The target is a MerR HTH family regulatory protein from Desulfosporosinus, possibly just one domain of it. The site is a largely helical surface of aromatic and aliphatic side chains, bordered by polar and charged ones. The design is a 66-residue minibinder with three helices. All structures and outcomes here are computed, and none has been confirmed by experiment.

Target sequence: MREFDSQVMYTAGDVALLINRSRQTILAWDALSDFWEQEHGVRFTPKPVRDNGQRLYSKTQVREIKKFVDSKKSGIMAKAKREMEEKKKGKMSKENKQNWALDRK

Starting binder: SRIERVMAEVAGIVANASPKDVEELIEDLENFADGTDDPDLREFFLAVVPFLKEILAEKEEEEANS

The predicted pose of the binder on its target:
């Protein structure tokens, strides 16, 4: 942790440890958010302050990142919905290819 | 193009990442793509995934051969 403007600030590495991700995941999300902001005027992760080449996040921003990551854990439900839609399409079932992949383990 | 530049930036970011860390990032992107209502954002994340899968395959092959 580091201090900036009399606030406790968190580096990308600190955020990574707090949310159980790699530092590279944090950096990749920032790069992707920068691109999205340039194209669409919005970000999906908060914008850090830069200090001597370091990204610094506030405690509030760390909570926002954790909320962002945790809110997408329902991918199991989205996957189940996608599999239902594929079954409605019929004979091009992806389940046969998935079962084939499992047989190789 | 700008998307090629961000892909190159991401490649540089994960250049020293382990295969496990790249797999985790891919999973996060797939989950976000599945969970978002924004079709443009979904397409963006799903475009990033195959690029990272290529990087992952290269890292796994290098690890197996080292």
């Amino acid at each position: 942790m580091r201090e900036f403007d009399s606030q406790v600030m968190y580096t990308a590495g600190d955020v990574a440890l707090l949310i159980n991700r790699s530092r590279q995941t944090i950096l990749a999300w920032d790069a992707l958010s920068d691109f999205w902001e340039q194209e669409h005027g919005v970000r999906f992760t908060p914008k850090p302050v830069r200090d001597n080449g370091q990204r610094l996040y506030s405690k509030t921003q760390v909570r926002e990142i954790k909320k962002f990551v945790d809110s997408k854990k329902s991918g199991i439900m989205a996957k189940a919905k996608r599999e239902m839609e594929e079954k409605k399409k019929g004979k091009m079932s992806k389940e046969n290819k998935q079962n084939w992949a499992l047989d190789r383990k | 193009s700008r998307i090629e530049r961000v892909m190159a930036e991401v490649a540089g970011i994960v250049a020293n990442a382990s295969p496990k860390d790249v797999e985790e990032l891919i999973e996060d992107l797939e989950n976000f793509a599945d969970g978002t209502d924004d079709p443009d954002l979904r397409e963006f994340f799903l475009a990033v995934v195959p690029f990272l899968k290529e990087i992952l395959a290269e890292k796994e092959e290098e690890e197996a051969n080292s």

At the start, the binder's first helix lies along target Gln24, Leu27, Ala28, Ala31, Leu32 and Phe35. Its second reaches target Arg21, Trp29, Phe68 and Lys72, and its third meets target Trp36 and Phe44. Each mutant is made from the incumbent, the best design so far, and compared with it. All changes are in the binder.

Q: Is Phe44Tyr/Phe45Arg predicted to help or harm binding?

A: It is predicted to harm it. Binder Phe44 rests against target Leu32, Phe35 and Trp36, and binder Phe45 against target Trp29 and Phe44. The tyrosine keeps Phe35 and Trp36 but loses Leu32, the arginine finds no lasting partner, and the binder shifts. Adding a hydroxyl and a charge to this hydrophobic patch is probably costly, though the effects cannot be separated. The starting design stays.

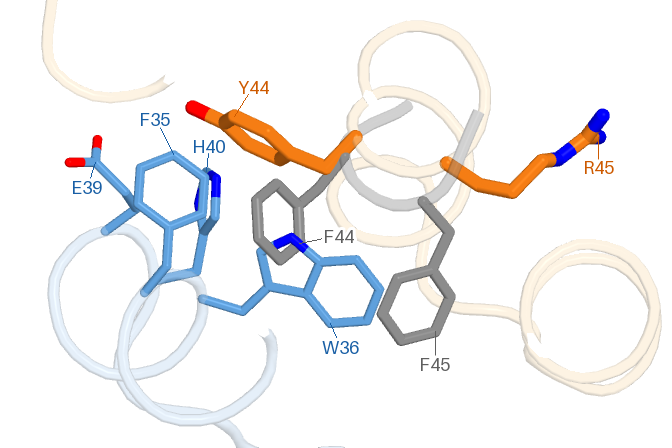
Phe44Tyr/Phe45Arg near target Phe35, Trp36, Glu39 and His40, with old side chains gray, new ones orange and target residues blue. These views use one predicted model apiece and draw its polar contacts as dashes; only those that persist from model to model count as bonds in the text.

Q: Is the binder expected to bind worse than the incumbent after Asp40Gly?

A: No, it is expected to bind better. Asp40, in the binder's third helix, lies against target Trp36, which the glycine only grazes. Binder Leu29 also gains contact with target Leu32. Removing a carboxylate from beside an aromatic ring may spare the cost of shielding a charge from water. This mutant becomes the incumbent.

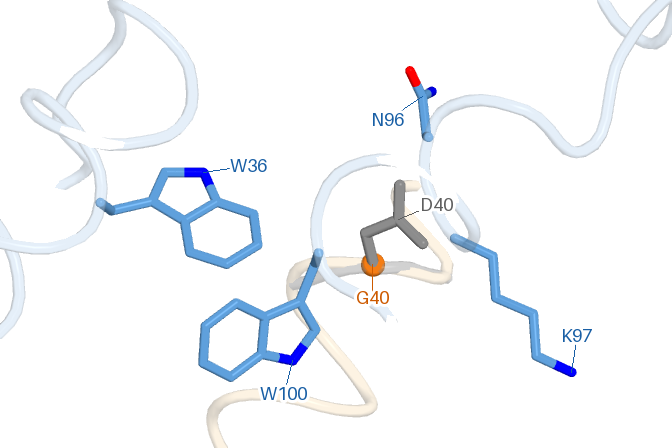
Asp40Gly with target Trp36, Asn96, Lys97 and Trp100.

Q: What happens to predicted affinity with Asp37Ser?

A: Predicted affinity holds steady. Neither side chain at this binder loop position makes a stable contact with the target. The binder's placement shifts, but the charge appears dispensable. The incumbent keeps Asp37.

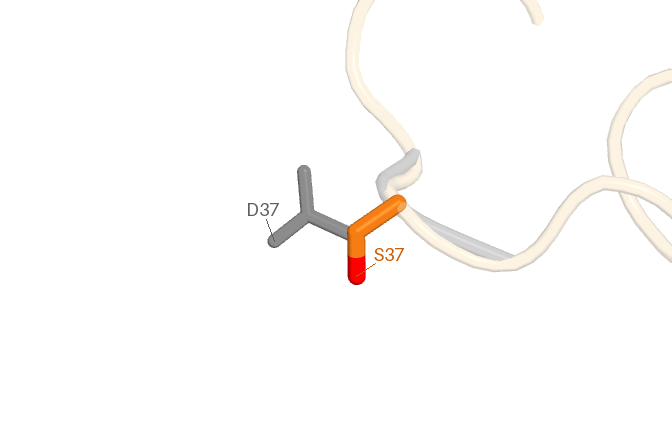
Asp37Ser, with no target residue close enough to be drawn.

Q: Does Ala17Ser/Leu25Arg help or harm modelled binding?

A: It harms modelled binding greatly. Binder Ala17, in a loop, sits against target Gln24, which serine scarcely reaches. In the second helix, Arg25 keeps the leucine's contact with target Ala28 and adds hydrogen bonds to target Ser22 and Thr25. Yet the binder moves, its Asp21 leaving target Ser22 and its Leu29 leaving target Leu32. The new bonds may not repay the disturbed packing, although neither change is tested alone. Both are dropped.

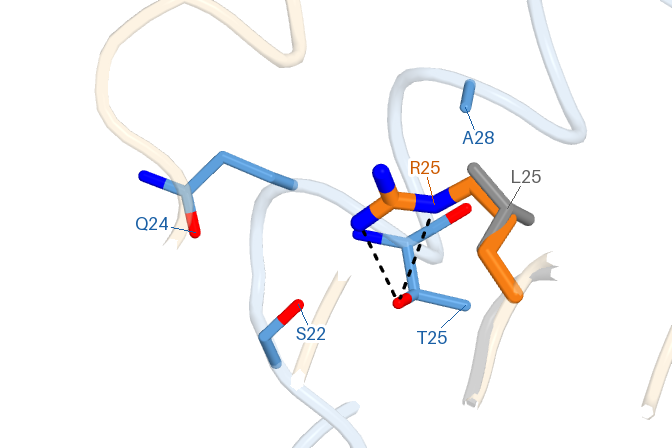
Leu25Arg with target Ser22, Gln24, Thr25 and Ala28.

Q: Does Asp38Thr give a worse predicted binder than the incumbent?

A: Yes, predicted binding is worse. Binder Asp38, in the loop before the third helix, has no steady target partner, and threonine merely brushes target Trp36. Binder Arg2 loses its packing with target Phe35, and binder Leu29 trades target Leu32 for Trp29, with other contacts gained nearby. Aspartate often stabilizes the start of a helix, so its role may be structural, but the contacts do not establish that. Asp38 stays.

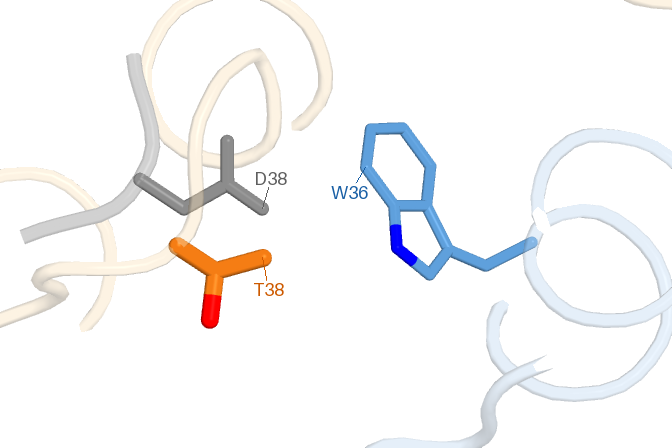
Asp38Thr beside target Trp36.

Q: How does predicted affinity respond to Ala17Met?

A: It stays about level. Methionine lies against target Gln24 just as alanine does. This binder loop position evidently has room for a longer side chain, but the added length finds no new partner. The incumbent is unchanged.

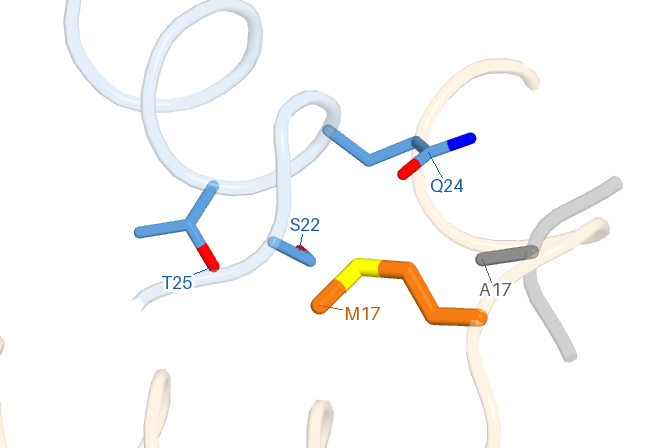
Ala17Met with target Ser22, Gln24 and Thr25.

Q: Is Glu43Arg predicted to help or harm binding?

A: Neither, really, in the prediction. This position in the binder's third helix has no persistent target contact with either residue. The binding pose moves, but reversing a charge that pairs with nothing on the target seems to matter little. Glu43 is kept.

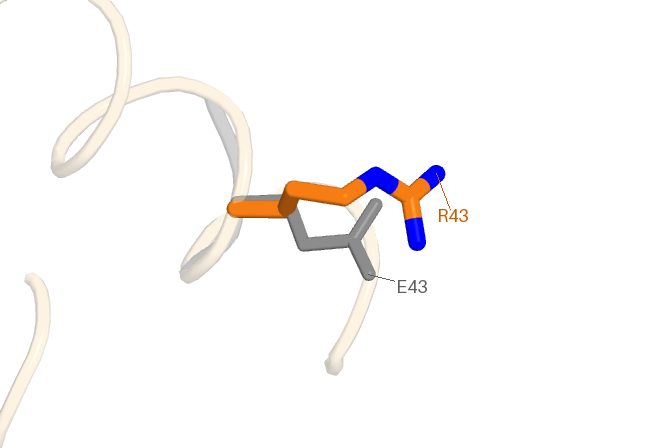
Glu43Arg, with no target residue near enough to be shown.

Q: Is the binder expected to bind worse than the incumbent after Ile3Met/Met7Leu?

A: No, it is expected to bind about the same. Both positions are in the binder's first helix. The incumbent's Ile3 only skims target Phe35, whereas the flexible methionine settles against the ring. Position 7 stays out of regular contact either way. The fuller packing brings no evident gain for the pair, and neither change is kept.

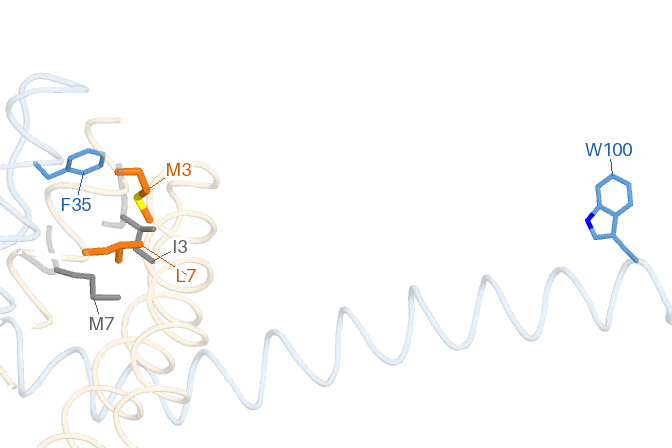
Ile3Met/Met7Leu with target Phe35 and Trp100.

Q: What does Ala17Leu do to predicted affinity?

A: Predicted affinity hardly moves. Leucine keeps the contact with target Gln24. Binder Glu24 gains a salt bridge to target Arg21, while binder Asp21 and Leu25 lose target Ser22 and Ala28, respectively. These differences may offset one another. As with methionine, extra bulk here earns nothing, and Ala17 stays.

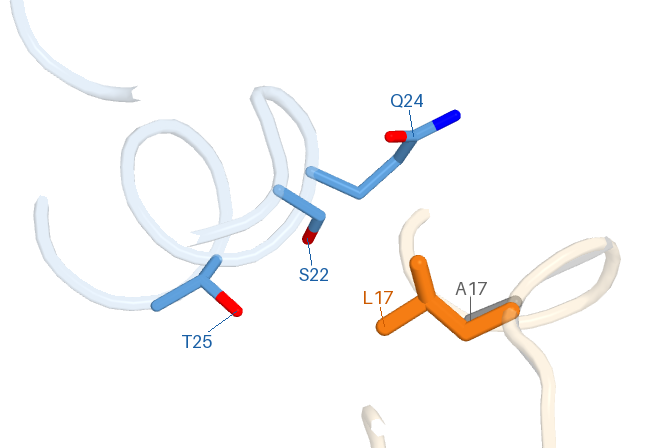
Ala17Leu with target Ser22, Gln24 and Thr25.

Q: Does Arg2Pro/Asp38Thr help or harm computed binding?

A: It harms computed binding. Arg2, at the start of the binder's first helix, lies on target Phe35 and forms a salt bridge with target Glu39. Proline is short and uncharged, and hardly reaches either. Binder Thr38 again brushes target Trp36, and binder Leu29 again loses target Leu32. Since Asp38Thr is unfavorable alone, the decline cannot be pinned on the lost salt bridge. Both changes are discarded.

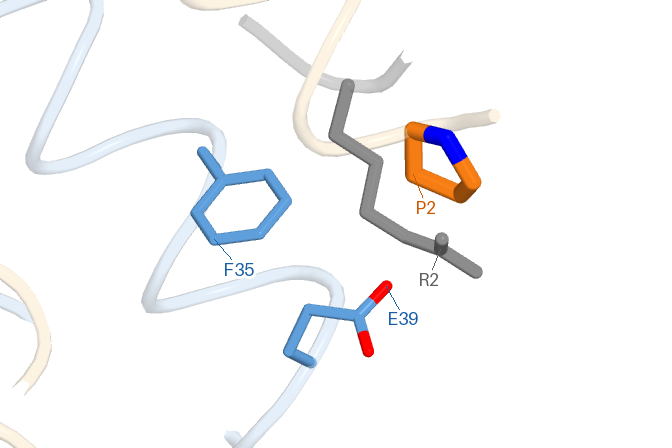
Arg2Pro with target Phe35 and Glu39.

Q: Does Ile13Val leave a worse predicted binder than the incumbent?

A: Yes, it is predicted to bind worse. Ile13, in the binder's first helix, nestles against target Gln24, Leu27 and Ala28. Valine touches the same residues, but the binder shifts. Its Leu29 leaves target Leu32 for Trp29, and its Phe32 and Phe45 pick up target Val69 and Trp29, respectively. Valine is one carbon smaller and may fill the space less snugly, even with the same neighbors. Ile13 is retained.

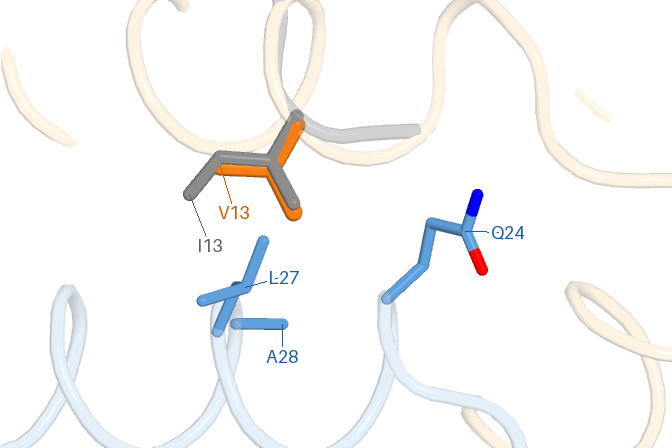
Ile13Val with target Gln24, Leu27 and Ala28.

Q: Describe the effect of Asn16Asp/Thr36Glu on predicted affinity.

A: Predicted affinity rises. Both positions are in binder loops. Asn16 only just reaches target Gln24, whereas aspartate forms a hydrogen bond with it. Thr36 has no steady partner, whereas the longer, negative glutamate makes a salt bridge with target Lys72. The backbone of binder Gly35 also bonds to that lysine, and binder Phe32 gains target Phe44. These polar links plausibly secure the edges of the hydrophobic patch, though neither change can take the credit alone. This mutant is the new incumbent, carrying Asp40Gly as well.

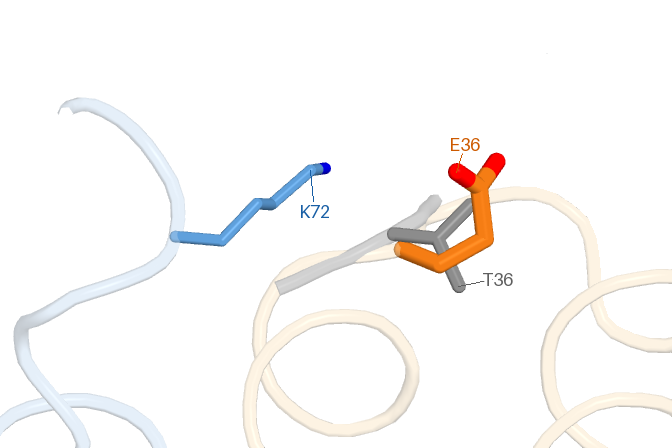
Thr36Glu with target Lys72.

Q: Is Asp28Glu/Asp38Ala predicted to help or harm binding?

A: It is predicted to do great harm. In the binder's second helix, Glu28 keeps the aspartate's salt bridge with target Arg21 and its packing against Arg21 and Trp29. Binder Ala38 gives up a faint contact with target Trp36. Binder Phe32 loses target Phe44, while binder Leu25 gains target Thr25. These small differences do not explain so large a fall. The result fits a structural role for Asp38, but the longer Glu28 could also be responsible. Neither is carried forward.

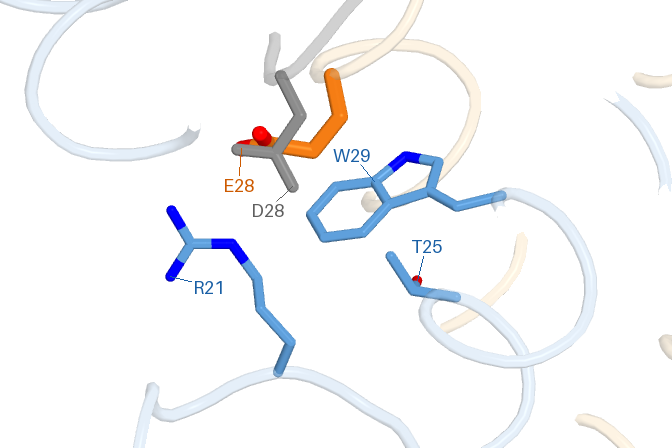
Asp28Glu with target Arg21, Thr25 and Trp29.

Q: Is the binder expected to bind worse than the incumbent after Leu29Val?

A: No, expected binding is much the same. Leu29, in the binder's second helix, touches target Leu32, and the shorter valine falls out of contact. That contact also disappears in several poorer mutants, but this result suggests that its loss alone does not account for them. The incumbent keeps Leu29.

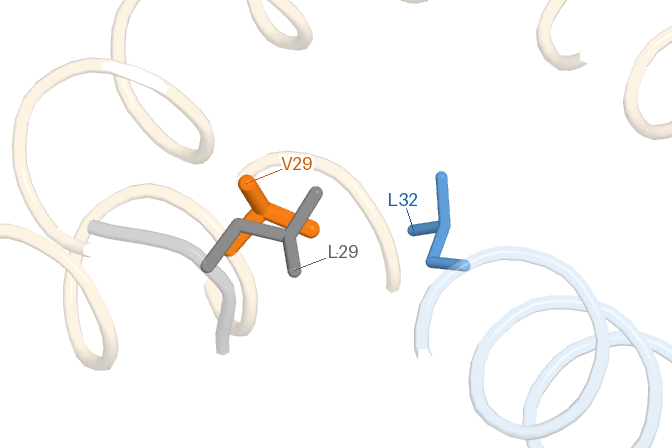
Leu29Val with target Leu32.

Q: Which way does predicted affinity go with Phe45Ile?

A: Predicted affinity falls. Phe45, in the binder's third helix, packs against target Phe44, whereas isoleucine makes only glancing contact with it and with target Leu32. Binder Gly35 and Glu36 lose their bonds to target Lys72, and binder Leu29 loses target Leu32. The aromatic ring may both fill this space and help position the nearby loop, an idea also consistent with the earlier mutant containing Phe45Arg. The phenylalanine stays.

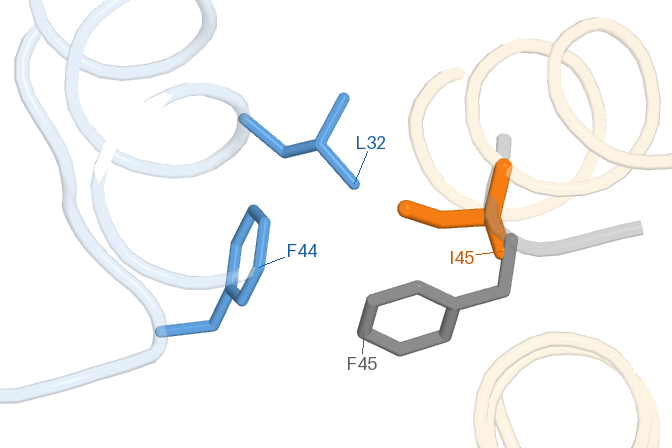
Phe45Ile with target Leu32 and Phe44.

Q: Does Leu41Met help or harm modelled binding?

A: It does neither to modelled binding. Leu41, in the binder's third helix, touches target Trp36 and Phe44, and methionine keeps only Trp36. A different hydrophobic side chain of similar size seems to serve equally well. The incumbent stands.

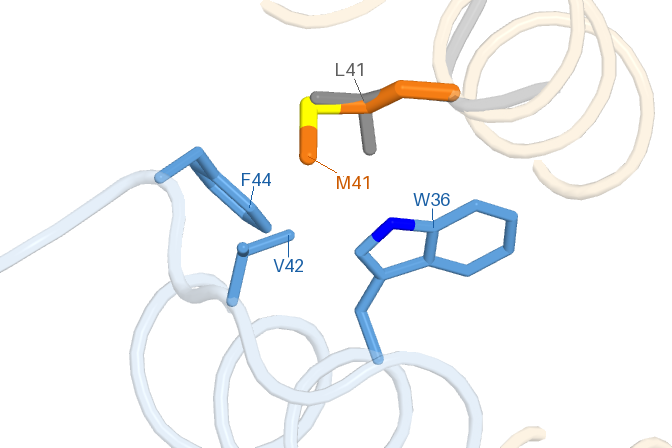
Leu41Met with target Trp36, Val42 and Phe44.

Q: Does Glu9Lys give a worse predicted binder than the incumbent?

A: No, predicted binding is about equal. Both side chains extend from the binder's first helix and rest on target Ala31. Alanine offers no charge to pair with, so the contact probably uses the hydrocarbon stretch that glutamate and lysine share. Glu9 is kept.

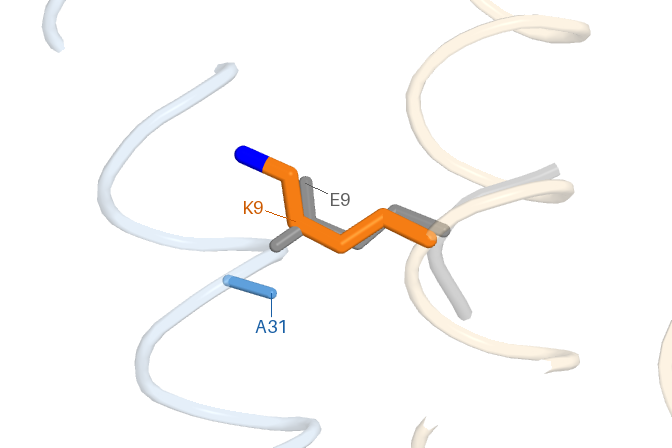
Glu9Lys with target Ala31.

The best design overall is Asn16Asp/Thr36Glu/Asp40Gly. It is predicted to bind far better than the starting design, and its interface is modelled with confidence.

Final binder: SRIERVMAEVAGIVADASPKDVEELIEDLENFADGEDDPGLREFFLAVVPFLKEILAEKEEEEANS

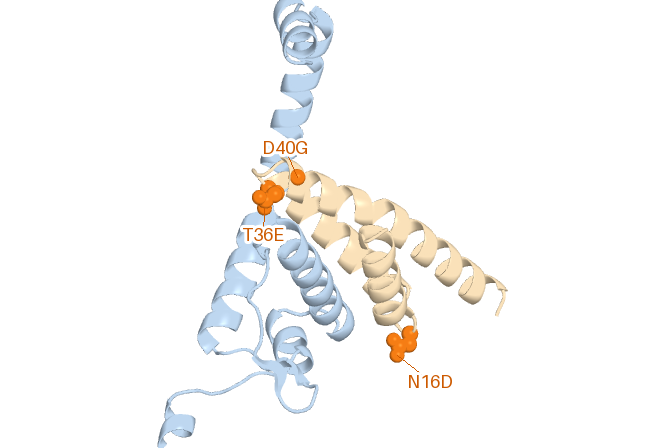
The whole final complex, with the target pale blue, the binder pale orange and the side chains that differ from the start as orange spheres.

The predictions favor a well-filled hydrophobic center. Binder Phe32 covers target Trp29, Phe44 and Phe68, binder Phe44 covers target Leu32, Phe35 and Trp36, and binder Phe45 meets target Phe44. On the binder, position 45 does better with phenylalanine than isoleucine, and position 13 with isoleucine than valine. Binder Val6, Val10, Leu25 and Leu41 supply further nonpolar packing.

At the edges, the favored design places binder Asp16 by target Gln24 and binder Glu36 by target Lys72, a benefit seen only for the pair. It retains salt bridges from binder Arg2, Asp28 and Asp34 to target Glu39, Arg21 and Arg82, respectively, though their individual worth is untested. Beside target Trp36, glycine is preferred to aspartate at binder position 40. Binder positions 3, 7, 9, 17, 29, 37, 41 and 43 allow some variation without predicted gain.

The predictions argue against shrinking binder Ile13 or Phe45, and against replacing binder Asp38, little as it touches the target. They also advise caution with arginine at binder positions 25 and 45, each tried only alongside another change: on this surface, a new charge is best placed at the rim, within reach of a partner.